Interface mutations in a nanobody designed against a TF-B3 domain

The nanobody covered a surface of strands and adjoining loops on a TF-B3 domain-containing protein from Crotonoideae. All structures and binding outcomes were predictions, with no experimental measurements behind them.

Target sequence: MAHKKEIIGDIPNGTKVFSKKLGKTDREAQLIIPTKVLKQFPIQNGYYERDFTACDAQDRQWEFILAIRQTGEHEKPFLRPPKWHEFVMAHGLSRDDADYGVVFYSDNNGPLQVRGLRKNQNSLFGQPLWEQV

Starting nanobody: QVQLVESGGGVVQPGRSLRLSCAASGFTSSIKAMGWYRQAPGKQRELVARISIGSGSTNYADSVKGRFTISRDNSKNTMYLQMNSLKPEDTAVYYCAAVVEIGFGYYSGHWGQGTQVTVSS

Predicted complex (target, then binder):
């Protein structure tokens, strides 16, 4: 009972899939993703993309597409525009007034979760602080 | 969301003791550190003491070492600051603060509303 409330709240209780600070390409076009994510979310042999749907903090579903390059290079996978860029714009992640990040995590009782992050100018106990956007 | 509520402030004479409490509620399992800051009028907020939740290790400002002790009661999600041998220089608003993990390697900060401690004769 108590753990279910914590899963619904502001604090992640699941397993991290990945997190990263957003670079220029991530803000303007596509989200470059660590290759290790393909172990958890494999793309079927003969295909170059798959669904990668996640929910934000407002329970809105974002139907991202996880893709790999068709050329067979060792390039990292990515989340395709336009859906990734729509998420960026909806959460204000394209701004250049701060450092921004994203975290994807798996909820034990529910769908994949995504959260936008904005770095706070302040620190606490020597830790840089972030806030959800 | 984590919420922090301080109590135990007041007016005391120099040399006396006070014990501040900070009760944490909400999603407390993601709290990684808690502590106390204080702010005197016209001065910047300064760290007084902190405690790491996992290791239990503590850290104190030089000005309070040997006089103040930070502790935590895991069963009640409550942190305490025992303040002994109080001096007029300890007069300030004391704030409870916590660092909460919101993403793997990313942390948010949470503050109480503060409790006044006044040390005067």
């Amino acid at each position: 009972m108590a753990h279910k409330k914590e899963i619904i709240g502001d604090i992640p209780n699941g397993t991290k899939v990945f997190s990263k600070k957003l670079g220029k390409t991530d803000r303007e076009a596509q989200l470059i993703i660590p290759t290790k994510v393909l172990k958890q979310f494999p793309i079927q042999n003969g295909y170059y993309e798959r669904d990668f749907t996640a929910c934000d903090a407002q329970d809105r579903q974002w139907e991202f597409i996880l893709a790999i390059r068709q050329t067979g290079e060792h390039e990292k996978p990515f989340l395709r525009p336009p859906k990734w860029h729509e998420f960026v714009m909806a959460h204000g992640l394209s701004r250049d007034d701060a450092d921004y990040g994203v975290v994807f995590y798996s909820d034990n009782n529910g769908p994949l979760q995504v959260r936008g992050l904005r770095k706070n100018q302040n620190s606490l106990f020597g830790q840089p602080l972030w806030e959800q956007v | 969301q984590v919420q922090l509520v301080e109590s135990g402030g007041g007016v005391v004479q120099p040399g006396r003791s006070l014990r501040l409490s900070c009760a944490a509620s909400g999603f407390t399992s993601s709290i990684k550190a808690m502590g106390w800051y204080r702010q005197a009028p016209g001065k910047q907020r300064e760290l007084v003491a902190r405690i790491s939740i996992g290791s239990g290790s503590t850290n104190y400002a030089d000005s309070v070492k040997g006089r103040f002790t930070i502790s935590r009661d895991n069963s009640k999600n409550t942190m305490y600051l025992q303040m002994n041998s109080l001096k007029p220089e300890d007069t300030a608003v004391y704030y409870c603060a916590a660092v909460v993990e919101i993403g793997f390697g990313y942390y948010s900060g949470h503050w109480g509303q503060g409790t006044q401690v006044t040390v005067s004769s």

Residues were numbered sequentially along each chain, not by an antibody scheme. At the start, nanobody A33, Y37, L47, R50, A97, V99 and W111 gathered around target loop residues L124 and F125. In CDR3, I102, F104 and Y106 lay against the target's strands and Y107 formed a backbone hydrogen bond with target W130, while CDR1 reached target G9 and I11. This design served as the first lead.

(1) The nanobody was mutated from G to L at position 103 and Y to E at position 106. G103 had grazed target P12, and Y106 had rested on target S19, L117 and W130. The predicted effect was to weaken binding. No reliable pose emerged, but a charged glutamate was plausibly a poor substitute for a ring against leucine and tryptophan.

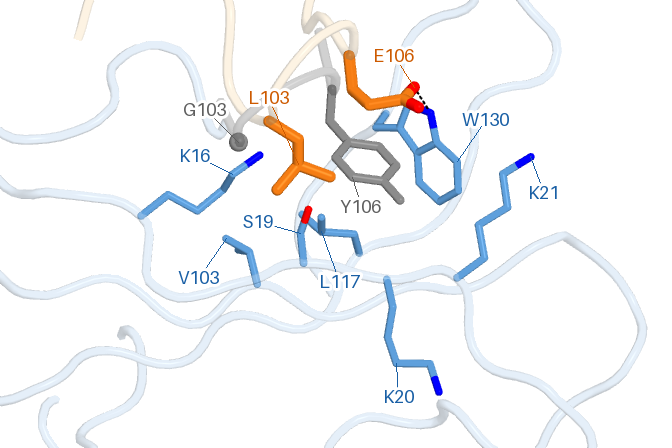
Y to E at position 106 and G to L at position 103 near target S19, L117 and W130, with old side chains gray, new ones orange and target residues blue. Here and below, any dashes link polar atoms that lie close in one sampled model; the text counts only contacts that most of the models share.

(2) This mutant combined F to L at position 104 with Y to L at position 107. F104 had covered target G14, T15, K16 and Y105, while Y107 had lain against target Q127. Prediction placed the pair below the current lead. Its pose was uncertain, and the cost of losing each ring could not be separated.

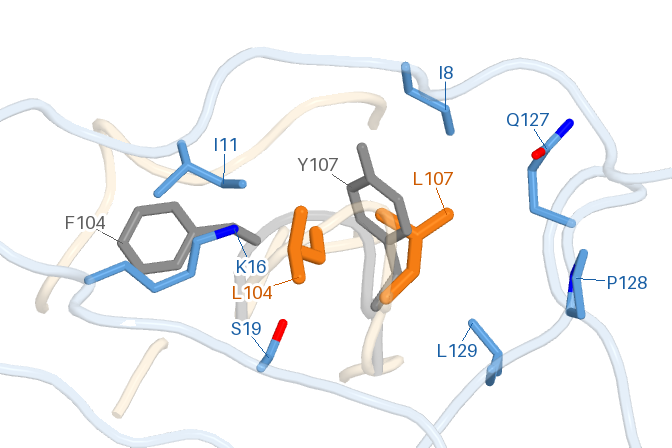
F to L at position 104 and Y to L at position 107, near target K16, S19 and Q127.

(3) A to F at position 33 and R to F at position 50 replaced CDR1 and CDR2 residues that touched target F125. Relative to the current lead, the mutant was a roughly equivalent predicted binder and was not retained. Both rings met F125, and nanobody F33 and V99 reached target Q127, suggesting room for larger groups without a clear reward.

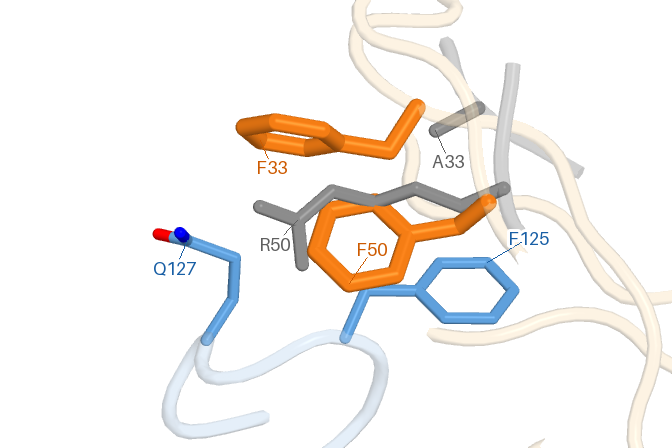
A to F at position 33 and R to F at position 50, with target F125 and Q127.

(4) F to L at position 27 accompanied Y to L at position 106. F27 had touched target G9, and Y106 had spanned target S19, L117 and W130. Together the mutations weakened predicted binding. The pose shifted, L27 had no stable partner, nanobody S30 left target I11, and L106 kept only W130. Leucine seemed too small to cover the tyrosine's patch.

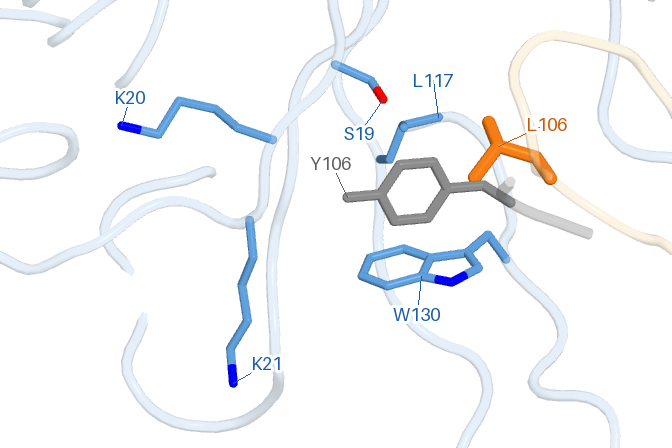
Y to L at position 106, with target S19, L117 and W130.

(5) S to N at position 52 altered a CDR2 residue with no lasting contact, and F to L at position 104 replaced the ring lying along target G14 to K16. The calculation ranked this mutant below the current lead. It gave no dependable pose, although a second setback involving L104 hinted that phenylalanine mattered there.

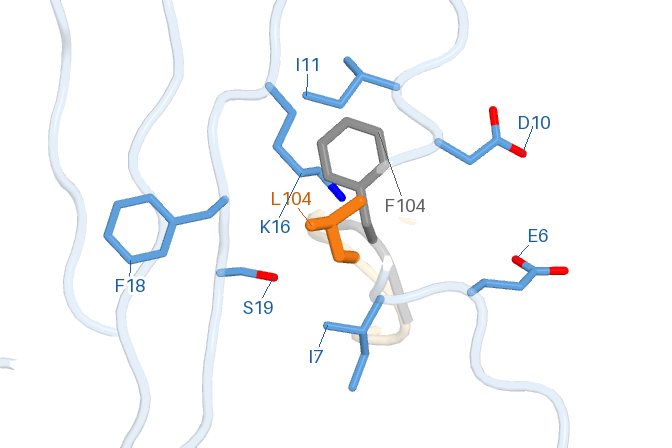
F to L at position 104, near target I11, K16 and S19.

(6) The next mutations were S to Y at position 30 and G to I at position 109. S30 had contacted target I11, and G109 had brushed target L124 and L129. Compared with the current lead, this was a far poorer predicted binder. Its placement was unresolved, so crowding by the larger side chains remained only a possibility.

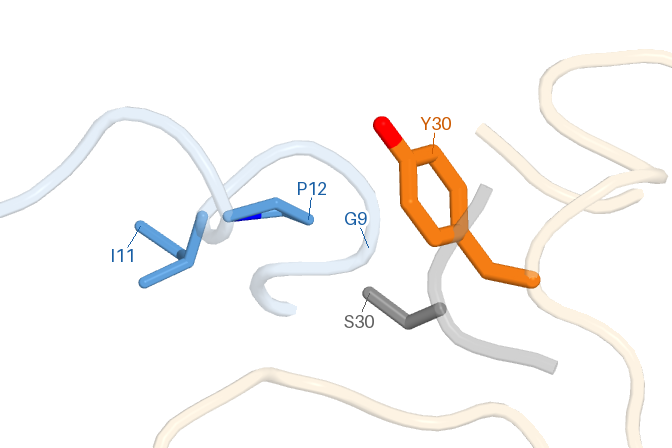
S to Y at position 30, with target G9, I11 and P12.

(7) R to W at position 50 and F to W at position 104 changed residues that touched target F125 and the target strand around T15, respectively. Their computed effect was weaker binding. W50 still met F125, while W104 kept the earlier contacts, added target V103 and made a backbone hydrogen bond to target S19. These contacts did not explain the decline.

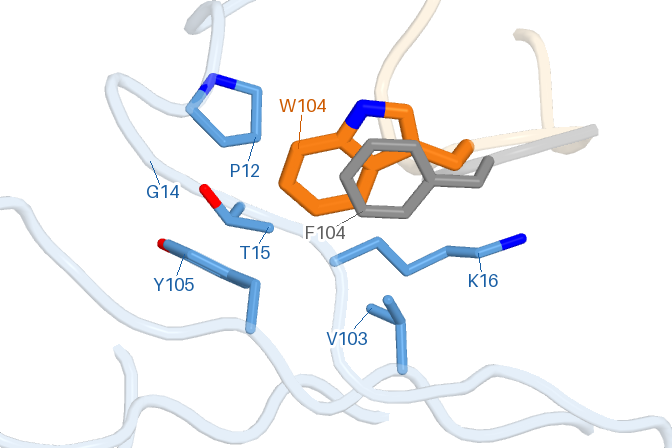
F to W at position 104, with target T15, K16, V103 and Y105.

(8) A to I at position 33 was paired with I to T at position 102. A33 had adjoined target F125, and I102 had leaned on target W130 and E131. Modelling put the mutant below the current lead, without a trustworthy pose. The smaller, more polar threonine may have covered the tryptophan less well.

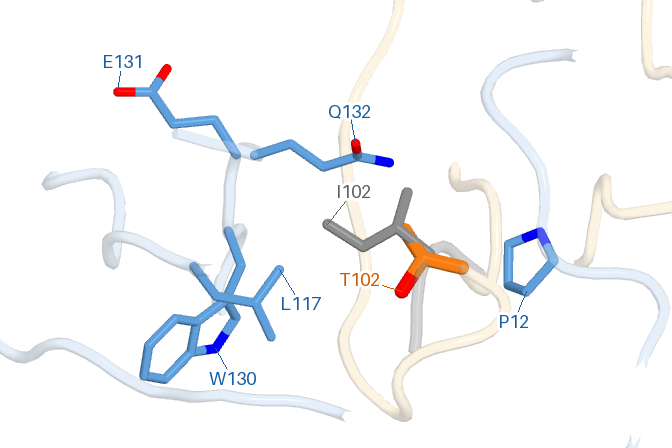
I to T at position 102, overlaid on the earlier pose beside target W130 and E131.

(9) In CDR1, F to R at position 27 replaced a contact with target G9, and T to F at position 28 changed a residue with no regular partner. The result was predicted to bind about as well as the current lead, which was kept. Neither new residue engaged the target steadily and nanobody S30 lost target I11, suggesting that these peripheral contacts contributed little.

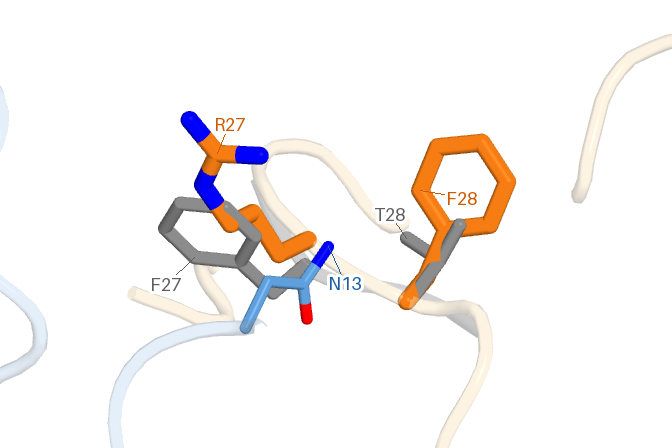
F to R at position 27 and T to F at position 28 near target N13, with the earlier nanobody overlaid on the new pose.

(10) This mutant carried S to F at position 30, beside target I11, and Y to H at position 106, against target S19, L117 and W130. The mutations reduced predicted binding, and no pose could be assigned with confidence. Either added bulk at 30 or a smaller, more polar ring at 106 could have been responsible.

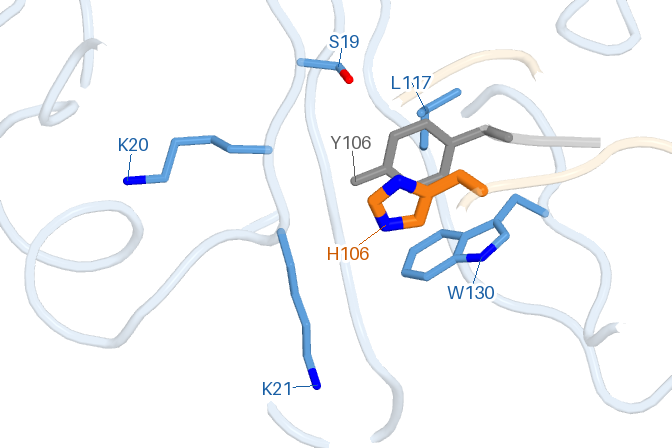
Y to H at position 106, with target S19, L117 and W130.

(11) F to V at position 27 and A to I at position 33 replaced residues touching target G9 and F125, respectively. Prediction placed the mutant above the current lead, and both mutations were carried forward. V27 only skimmed target D10 and nanobody S30 left target I11, but I33 held F125 and nanobody V99 gained target Q127. Fuller hydrophobic packing against this loop was a plausible cause, although I33 had not improved mutant 8 enough to match its lead, if it helped at all.

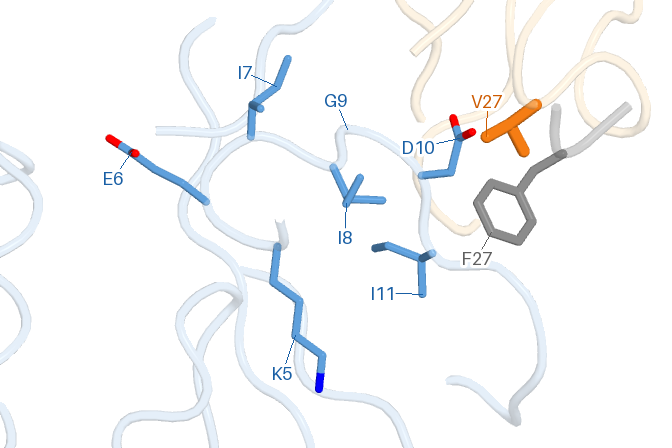
F to V at position 27, near target G9, D10 and I11.

(12) V to L at position 27 and G to A at position 35 enlarged residues in marginal contact with target D10 and F125, respectively. Relative to the current lead, the mutant was a much poorer predicted binder, with no reliable pose. Because position 27 had accepted varied side chains, suspicion fell on the added methyl group near F125.

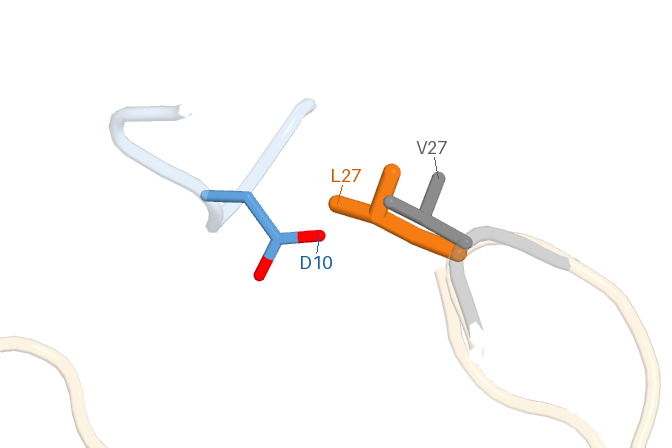
V to L at position 27, overlaid on the earlier pose beside target D10.

(13) Y to L at position 107 was combined with S to G at position 108. Y107 had touched target Q127 and bonded to the backbone of target W130, while S108 had grazed target L129 and W130. The pair strengthened predicted binding, and the mutant became the current lead. These contacts persisted, and nanobody I33 gained Q127. The backbone bond evidently needed no aromatic ring, and glycine may have eased the loop's fit.

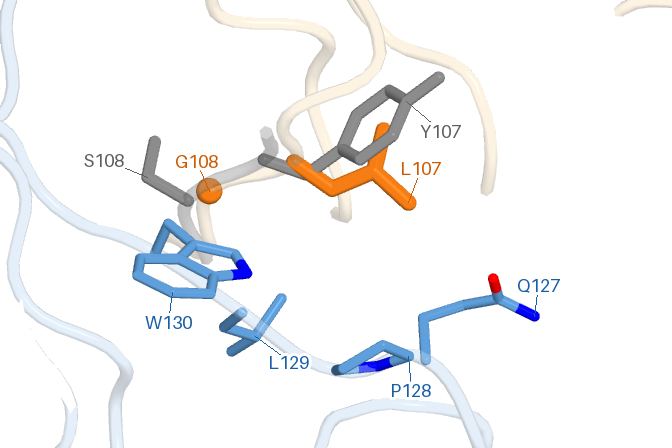
Y to L at position 107 and S to G at position 108, with target Q127 to W130.

(14) V to F at position 27 restored the starting residue at a site now lacking steady contact, and G to Y at position 103 replaced a glycine that brushed target I11. The calculation ranked this mutant above the current lead, and both mutations were kept. F27 scarcely reached target I7, whereas Y103 settled against target P12, V103, Y105, R115, L117 and Q132, hydrogen bonding to R115 and Q132. A ring with a polar tip suited this mixed surface and probably drove the gain, though it was not tested alone.

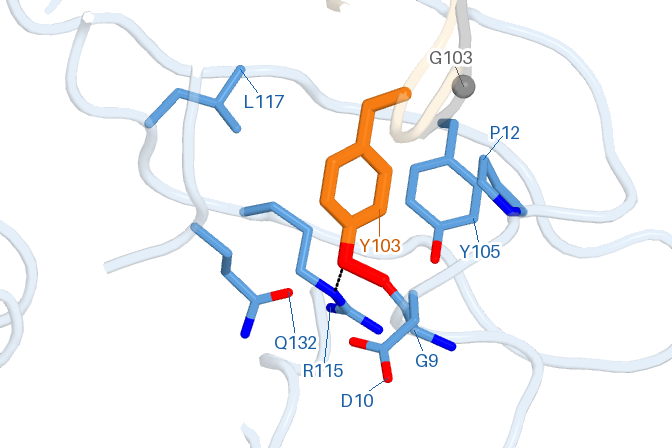
G to Y at position 103, with target P12, Y105, R115, L117 and Q132.

(15) Y to F at position 103 changed the residue bonded to target R115 and Q132, and L to P at position 107 changed the one against target Q127. Beside the current lead, this was a far poorer predicted binder. F103 lost both hydrogen bonds and target P12. P107 kept the backbone bond to target W130 and pressed against that residue, but left Q127. The missing hydroxyl, proline's rigidity or both could have accounted for the drop.

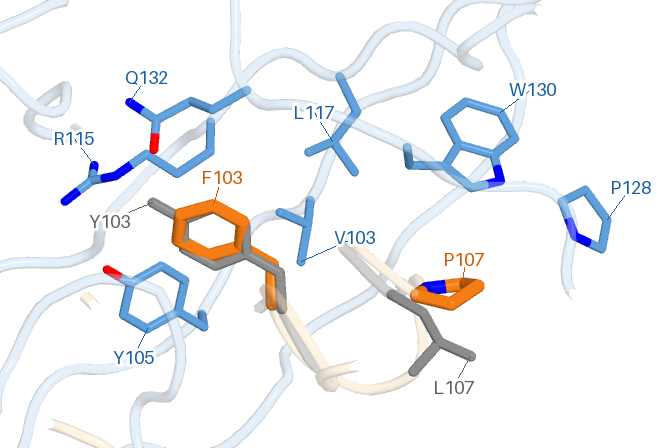
Y to F at position 103 and L to P at position 107, with target R115, W130 and Q132.

(16) F to Y at position 104 accompanied G to E at position 109. F104 had covered target P12, G14 to K16 and Y105, and G109 had lightly touched target L124 and L129. The mutations greatly weakened predicted binding. Y104 bonded to the backbone of G14 and T15 but lost P12, and E109 lay against L129. Nanobody F27 gained target D10 and nanobody Y106 bonded to the backbone of target K20, while nanobody Y103 lost its packing against target Q132. Placing polar groups beside hydrophobic residues may have cost more than the new bonds returned.

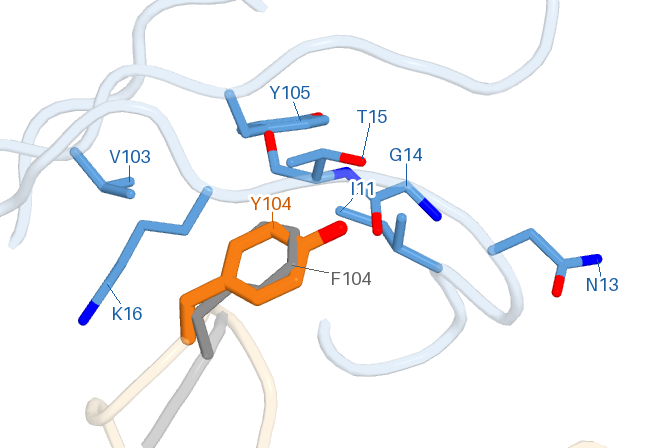
F to Y at position 104, with target G14, T15, K16 and Y105.

(17) A to M at position 97 and I to K at position 102 replaced an alanine against target L124 and F125 and an isoleucine against target W130. Modelling placed the mutant far below the current lead and left its pose uncertain. Methionine may have crowded the target loop, or lysine may have disrupted a hydrophobic contact.

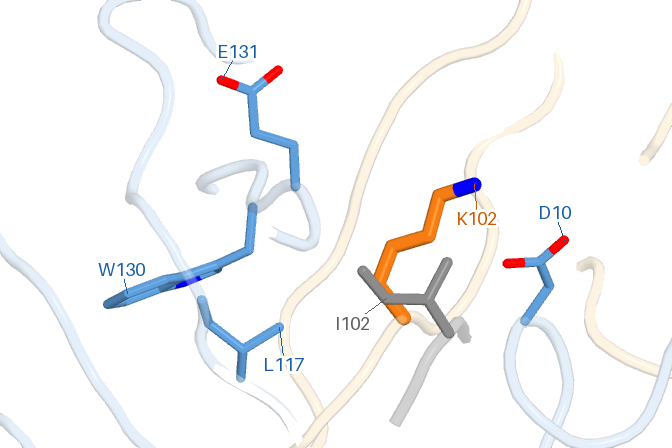
I to K at position 102, overlaid on the earlier pose near target L117, W130 and E131.

Mutant 14 was the best design overall, with a confidently modelled interface and far better predicted binding than the start. It differed by A to I at position 33, G to Y at position 103, Y to L at position 107 and S to G at position 108.

Final nanobody: QVQLVESGGGVVQPGRSLRLSCAASGFTSSIKIMGWYRQAPGKQRELVARISIGSGSTNYADSVKGRFTISRDNSKNTMYLQMNSLKPEDTAVYYCAAVVEIYFGYLGGHWGQGTQVTVSS

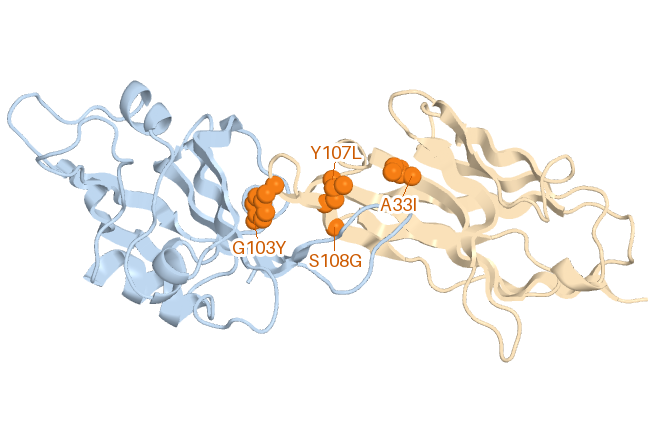
The final complex, with the target pale blue, the nanobody pale orange and side chains that differ from the start as orange spheres.

The predictions favored a nanobody that gripped two patches, although paired mutations left individual preferences as inferences. Around target L124, F125 and Q127, they favored a largely hydrophobic cradle of nanobody I33, Y37, L47, R50, A97, V99 and W111. On the target's strands, they favored a CDR3 with isoleucine at 102, tyrosine at 103 to reach target R115 and Q132, phenylalanine at 104 and tyrosine at 106. Leucine at 107, beside glycine at 108, preserved the backbone bond to target W130, while position 27 was comparatively permissive. The predictions disfavored mutants with larger residues at nanobody positions 30, 35, 97 or 109, polar residues at 102, phenylalanine at 103 together with proline at 107, or any tested replacement at 104 or 106.